Scientist: This site on TusB, a sulfurtransferase complex subunit from Gammaproteobacteria, mixes acidic and basic side chains with hydrophobic ones and exposed loop backbone. An antibody Fv has to cover that surface while compensating the polar groups it shields from water. Which side chains suit it?

The target sequence is: MQLHILNSSASLSRCQSSISDTDSIILIEDAVVLSTSILQKVSASIAVFALNDDLARRGINPPDRIKALSFSEFVDLCADHTQCLSW

The starting Fv is: VH: QVQLVQSGAEVKKPGASVKVSCKASGYNFRYHYIEWVRQAPRQGLEWMGEILQRFSDLRLNQKFKDRVTMTRDTSTSTVYMELSSLRSEDTAVYYCARLDLILGFLYWGQGTLVTVSS VL: DIVMTQTPLSLSVTPGQPASISCRSSQSVVDSEGLNYLYWYLHKPGQPPQLLIYEASNRLSGVPDRFSGSGSGTDFTLKISRVEAEDVGVYYCMQTLKKPLTFGGGTKVEIK

Structure prediction before any mutation:
Amino acid sequence: MQLHILNSSASLSRCQSSISDTDSIILIEDAVVLSTSILQKVSASIAVFALNDDLARRGINPPDRIKALSFSEFVDLCADHTQCLSW
Amino acid sequence: QVQLVQSGAEVKKPGASVKVSCKASGYNFRYHYIEWVRQAPRQGLEWMGEILQRFSDLRLNQKFKDRVTMTRDTSTSTVYMELSSLRSEDTAVYYCARLDLILGFLYWGQGTLVTVSS
Amino acid sequence: DIVMTQTPLSLSVTPGQPASISCRSSQSVVDSEGLNYLYWYLHKPGQPPQLLIYEASNRLSGVPDRFSGSGSGTDFTLKISRVEAEDVGVYYCMQTLKKPLTFGGGTKVEIK
């Protein structure tokens, strides 16, 4: 069970073949722009999150399906997973 | 595989409360919202609210906010919906369901019939 | 709240004939990417609702190809090209763009 941390708009294409159905995704920094399109590109079994501060700085309102996390919740999410991979 | 198993049918009197359980199994259950939907006889489906287990994020339909409580027990992967001050119009089948990113409500519990009668 | 209005309220259909169900939303259920947050379910007595169509037009794997969904924005249609006995039940549209999640009032389909 891995957490994939995406930090740019190109991150999804770099990690997509490495994501399994048991994994989670969090969008941070510039990757939060993906919140409007990522639901079409990943399995329905994958939970997707976004860092709230990065969304707010860019004026992005994600779909309700993507939970916006505080930084402390992001840390908790990382601690929940056996591995965290940055892309 | 995702499975949602609900507690059994209940018969209640007006003014009482009912607590329905939904036990979930499967990968990433903690990070998905569990939704509660009911269907009264001869009426449509009605969304009651949702809870995200890991972060305890709770959203309730305003219609029910004064009467619905949703809780969880992390040790058993179980969520609960409690409806108080029951009325005859609360007679319905109550479903829990998992909301998926793309597929909407793909996984449903078997339903719990709650009958409210004098 | 986004109100979902289904028509007709019921259909009585001769086996093998087509059926068409309309769903209209009070607000657009389309996001900026063109994704329709619109779903069709079949609910049979004694069973949980079954997903048929997701994102307005995509058929769930295992759903017969006689079911098709179309539309965008506020107007959506579910069509059954040839109604069969197993298609009997109540059909619901649902939107997930905004909370509260809302369903249409349902369309009961019966065999004549």

Colleague: The structures are predictions, and every effect on binding is computed from those modelled interfaces rather than measured. Numbering runs sequentially along each chain, with no antibody scheme. I call the antibody's residues heavy or light, and all others belong to the target.

Scientist: What happens with light D31E?

Colleague: Light Asp31, in CDR-L1, has no stable contact with the target. The substitution is predicted to be tolerated, with binding about unchanged. Glutamate keeps the charge and reaches one carbon farther, but it only grazes Gln40, which probably adds too little to matter. The starting design stays.

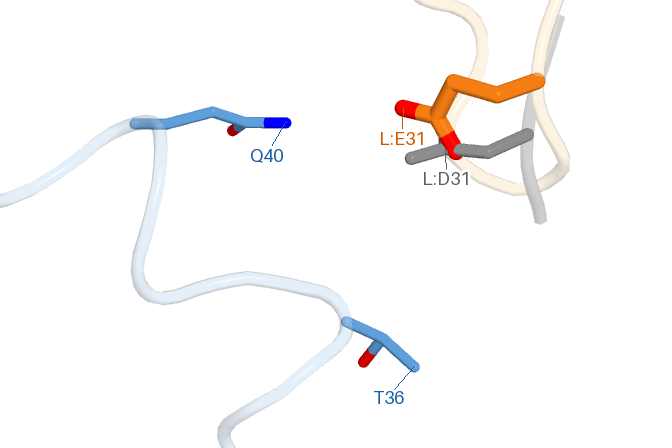
Light D31E is shown with the old side chain in gray, the new one in orange, and target Thr36 and Gln40 in blue. Dashes in these pictures mark polar contacts in a single prediction; the discussion ignores those that don't recur across predictions.

Scientist: How about reversing a charge with heavy D57K?

Colleague: Heavy Asp57, in CDR-H2, lies against Lys67 and forms a salt bridge with it. Computed binding goes up, and this mutant becomes the best design so far. The new lysine pairs with Glu73 on a target helix. Heavy Tyr33 now meets Lys67 and light Tyr37 meets Arg65, while heavy Phe55 loses Phe49 and heavy Asp100 loses Ala44. The position can reach partners of either charge, and pairing with the acidic helix seems to seat the antibody better.

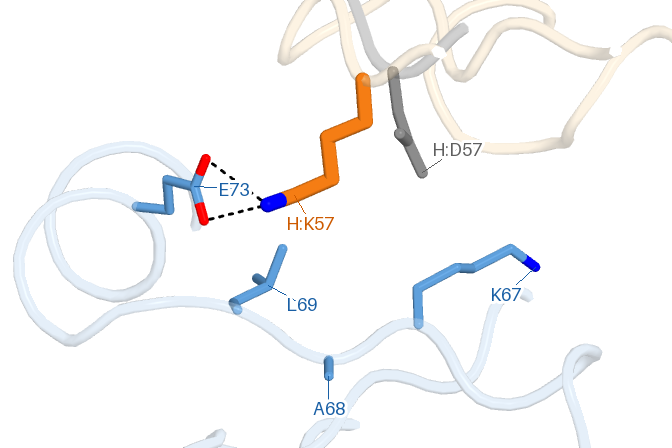
Heavy D57K is shown near target Lys67, Leu69 and Glu73.

Scientist: What does heavy F55R + light L35N do?

Colleague: Heavy Phe55, in CDR-H2, rests on Leu69, Glu73 and Leu77, and light Leu35, in CDR-L1, rests on Gln40. The pair is predicted to be severely damaging and is dropped. The modelled complex is too uncertain to describe new contacts. Putting a charged group against two leucines is a plausible cause, though the light chain substitution may share the blame.

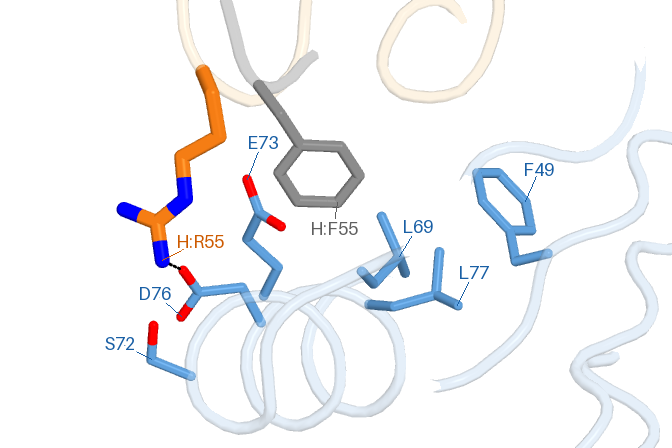
Heavy F55R is shown with target Phe49, Leu69, Glu73 and Leu77.

Scientist: And heavy I102L, which swaps one isomer for another?

Colleague: Heavy Ile102, in CDR-H3, touches Leu39, and its backbone hydrogen bonds to Arg65. Leucine is predicted to boost binding and is carried forward. It still touches Leu39 but lacks the hydrogen bond, so the contacts do not explain the gain. Moving the branch point away from the backbone may let the loop fit more comfortably.

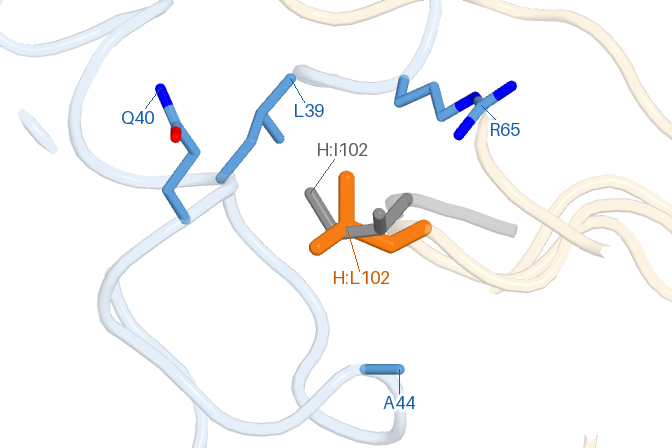
Heavy I102L is shown among target Leu39, Gln40, Ala44 and Arg65.

Scientist: How does heavy R54H + heavy R59N fare?

Colleague: Both sit in CDR-H2. Heavy Arg54 lies along Asp80 in a salt bridge, while heavy Arg59 only brushes Asp64. Computed binding goes down, so both arginines stay. The histidine touches Asp76 and Asp80 and hydrogen bonds to Asp76, and the asparagine finds no lasting partner. Some hydrogen bonds appear elsewhere, but the salt bridge to Asp80 is gone, as is one between light Lys99 and Asp64. Weaker charge pairing is a likely cause, though the two substitutions cannot be separated here.

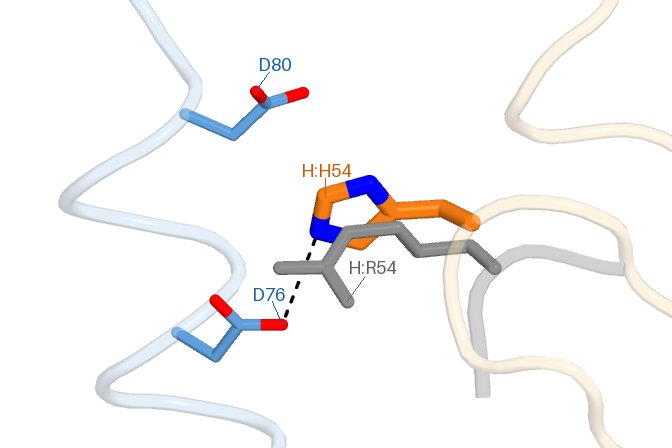
Heavy R54H is shown beside target Asp76 and Asp80.

Scientist: What about heavy R54Y alone?

Colleague: It replaces the same arginine that pairs with Asp80. The substitution is predicted to diminish binding and is not kept. Tyrosine lies against Asp76 and Asp80 without a salt bridge. Heavy Phe55 regains Phe49, but heavy Tyr31 loses its packing against Asp80. This isolates heavy position 54 and suggests that the neighbouring carboxylates are better served by a positive charge than by a neutral ring.

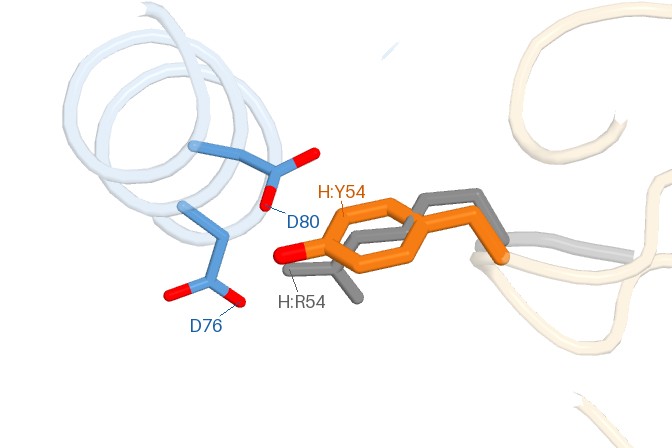
Heavy R54Y is shown beside target Asp76 and Asp80.

Scientist: In CDR-H1, what comes of heavy H32G + heavy Y33F?

Colleague: Heavy His32 sits against Ser45 and Ala47 and hydrogen bonds to the Ser45 backbone, while heavy Tyr33 leans on Lys67. Computed binding goes down sharply, and the mutant is set aside. No reliable binding arrangement emerges. Glycine removes the histidine's side chain and may loosen the loop, which seems a greater disturbance than losing the tyrosine hydroxyl, but either could contribute.

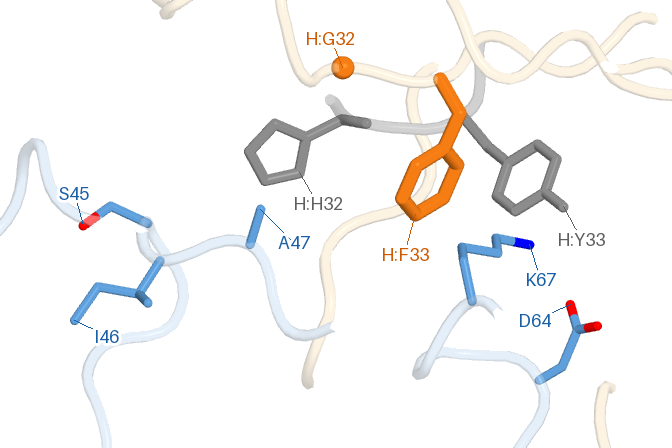
Heavy H32G + heavy Y33F is shown with target Ser45, Ala47, Asp64 and Lys67.

Scientist: What is the effect of heavy L102D?

Colleague: Heavy Leu102 makes a hydrophobic contact with Leu39. Aspartate is predicted to be damaging, so leucine stays. The new residue hydrogen bonds to Arg65 through its backbone and leaves Leu39. Arg65 also gains a salt bridge with light Glu55 and loses its hydrogen bond with light Thr96. These polar contacts apparently cannot repay the lost packing and the cost of placing a carboxylate near a leucine.

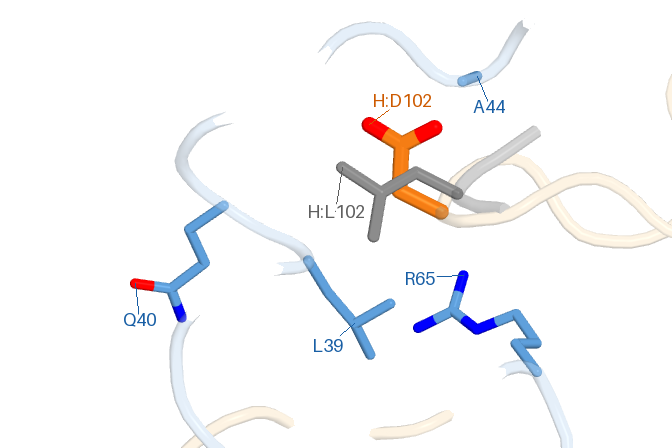
Heavy L102D is shown among target Leu39, Gln40, Ala44 and Arg65.

Scientist: And heavy R59K + heavy L101F?

Colleague: Heavy Arg59 just reaches Asp64. Heavy Leu101, in CDR-H3, nestles among Leu39, Ala44 and Val48, and its backbone hydrogen bonds to Arg65 and to the Ala44 backbone. Together the substitutions are predicted to diminish binding, and neither is kept. The lysine has no consistent contact. The phenylalanine touches Leu39, Pro63 and Arg65 without those backbone bonds, while heavy Leu102 loses Leu39 and heavy Leu103 loses Ala44. The ring may be bulky enough to displace the loop, although its effect is not isolated.

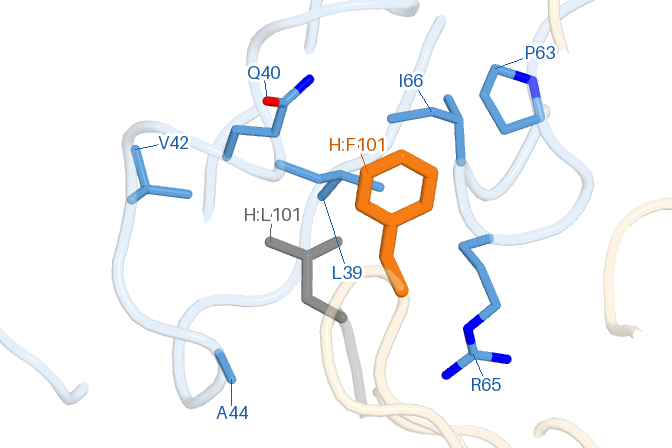
Heavy L101F is shown with target Leu39, Ala44, Pro63 and Arg65.

Scientist: Where does heavy R54F + light Y37Q land?

Colleague: Heavy Arg54 has its salt bridge to Asp80, and light Tyr37, in CDR-L1, lies against Leu39 and Arg65. Computed binding goes down, leaving the best design so far unchanged. Phenylalanine touches Asp76 and Asp80 but offers them no charge, and glutamine only skims Arg65. Lost light chain packing may matter, and the result also fits the histidine and tyrosine mutants, which give up the same salt bridge.

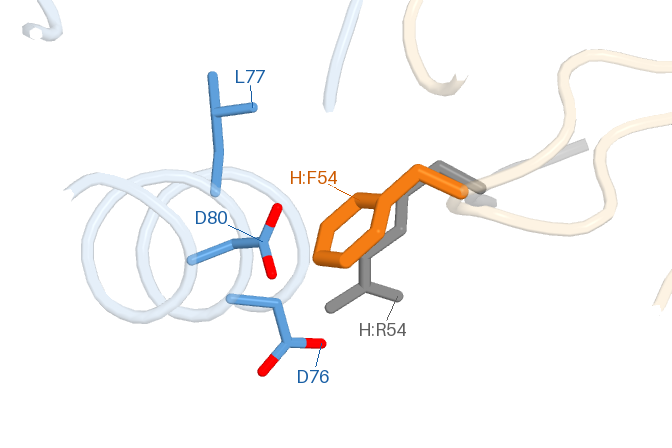
Heavy R54F is shown with target Asp76, Leu77 and Asp80.

Scientist: What happens with heavy L101N + light E33D?

Colleague: Heavy Leu101 sits among Leu39, Ala44 and Val48, and light Glu33, in CDR-L1, touches Thr36. This pair is predicted to be advantageous, and both are carried forward. The asparagine stays against Leu39 and Ala44, keeps the backbone bond to Arg65, and hydrogen bonds to the backbone of Ala44 and Ile46. The shorter light Asp33 touches Pro63 as well as Thr36, and light Asp31 now reaches Pro63 and the Asp64 backbone, though heavy Tyr31 loses some contacts. Asparagine resembles leucine in shape, and its amide probably helps by satisfying exposed backbone groups. A closer fit of CDR-L1 could matter as much.

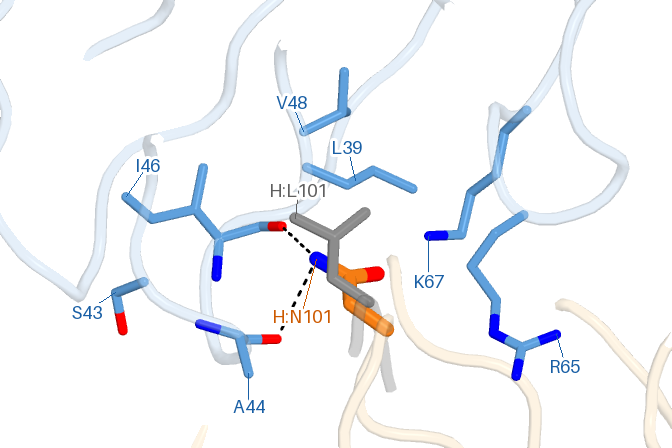
Heavy L101N is shown with target Leu39, Ala44, Ile46, Val48 and Arg65.

Scientist: How about heavy L99I + light L35D?

Colleague: Heavy Leu99, in CDR-H3, rests against Arg65, and light Leu35 against Gln40. The mutant is predicted to be damaging, so both leucines remain. Isoleucine still touches Arg65, and aspartate hydrogen bonds to Gln40. However, heavy Asn101 and heavy Leu103 lose interactions with Ala44, and heavy Glu50 ends up near the like-charged Asp64. Either substitution could cause this shift, which seems to cost more than the new hydrogen bond returns.

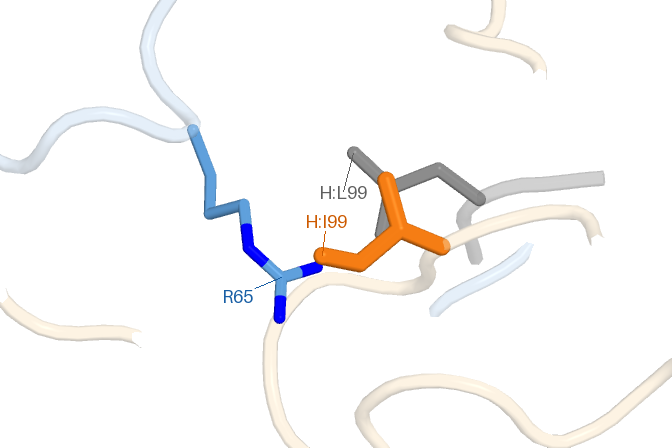
Heavy L99I is shown beside target Arg65.

Scientist: What does heavy N101K + light S32A do?

Colleague: Heavy Asn101 hydrogen bonds to the backbone of Ala44 and Ile46, and light Ser32, in CDR-L1, to that of Asn61. Computed binding goes down by a large margin, and the pair is dropped. Lysine still touches Leu39 and Ala44, but bonds to the Ser43 backbone instead. Alanine has no hydroxyl and no settled contact, and light Asp31 lets go of Pro63 and Asp64. Losing hydrogen bonds on both chains probably hurts, as may an added positive charge near Arg65.

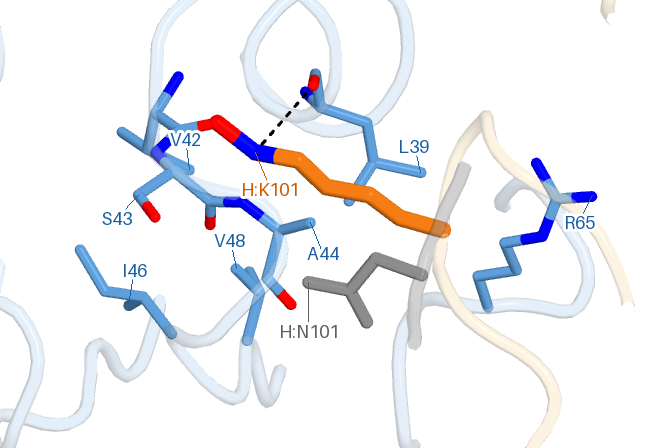
Heavy N101K is shown with target Leu39, Ser43, Ala44, Ile46 and Arg65.

Scientist: And heavy L102S?

Colleague: In the best design so far, heavy Leu102 covers Leu39 and Gln40. Serine is predicted to diminish binding greatly and is not kept. It makes only glancing contact with Ala44 and Arg65. Arg65 picks up light Asp33 and light Tyr37 as polar partners but loses heavy Leu99. As with aspartate, the likely problem is that a small polar residue leaves Leu39 without this hydrophobic partner.

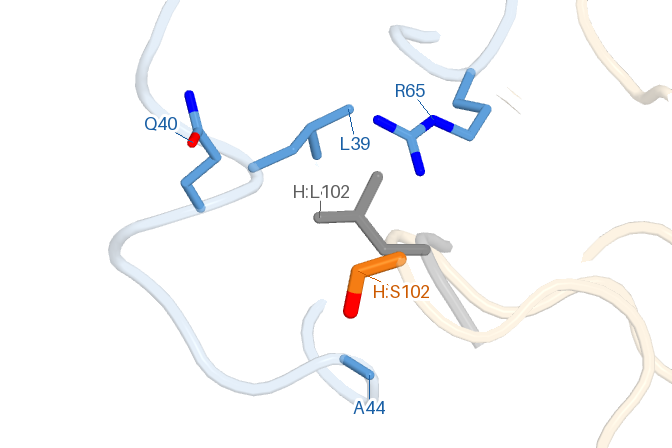
Heavy L102S is shown among target Leu39, Gln40, Ala44 and Arg65.

Scientist: What about heavy F29M + light T96G?

Colleague: Heavy Phe29, in CDR-H1, has no stable target contact, and light Thr96, in CDR-L3, hydrogen bonds to Arg65. Computed binding goes up, and both substitutions are kept. The methionine also stays off the target, while the glycine bonds to Arg65 through its backbone. Heavy Tyr27 gains Thr22, heavy Asn28 trades Met1 for a hydrogen bond to the Asp23 backbone, and heavy Tyr31 regains Ala47. The benefit may come indirectly from the loops settling differently, and it cannot be assigned to either substitution.

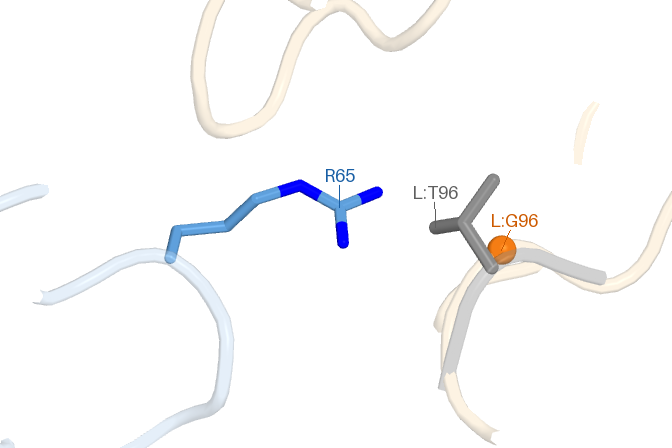
Light T96G is shown beside target Arg65.

Scientist: Which design is best overall?

Colleague: That last mutant, which differs from the start by heavy F29M + D57K + L101N + I102L and light E33D + T96G. Its computed binding is far better than the start's, and its interface is predicted with confidence.

Its sequence is: VH: QVQLVQSGAEVKKPGASVKVSCKASGYNMRYHYIEWVRQAPRQGLEWMGEILQRFSKLRLNQKFKDRVTMTRDTSTSTVYMELSSLRSEDTAVYYCARLDNLLGFLYWGQGTLVTVSS VL: DIVMTQTPLSLSVTPGQPASISCRSSQSVVDSDGLNYLYWYLHKPGQPPQLLIYEASNRLSGVPDRFSGSGSGTDFTLKISRVEAEDVGVYYCMQGLKKPLTFGGGTKVEIK

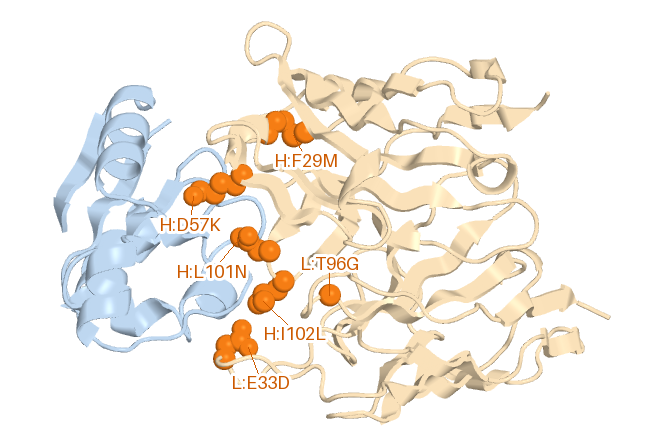
The whole final complex is shown with the target in pale blue, the binder in pale orange, and side chains that differ from the start as orange spheres.

Scientist: So what does this target want from a binder?

Colleague: The predictions favor positive charges facing the acidic helix, with heavy Arg54 at Asp80 and heavy Lys57 at Glu73, and a hydrophobic side chain at heavy position 102 against Leu39, preferably leucine. Single substitutions support each of these.

Paired substitutions give less certain support to the rest. They favor a compact amide at heavy position 101 for the backbone of Ala44 and Ile46, with heavy His32 and light Ser32 bonding to other loop backbone. They also favor keeping heavy Phe55 on Leu69 and Leu77, light Leu35 on Gln40, and heavy Leu99 and light Tyr37 around Arg65.

The predictions argue against neutral rings at heavy position 54 and small polar or acidic residues at heavy position 102. More tentatively, they argue against a charge at heavy position 55, glycine at heavy position 32, a bulky or positive side chain at heavy position 101, and polar replacements for light Leu35.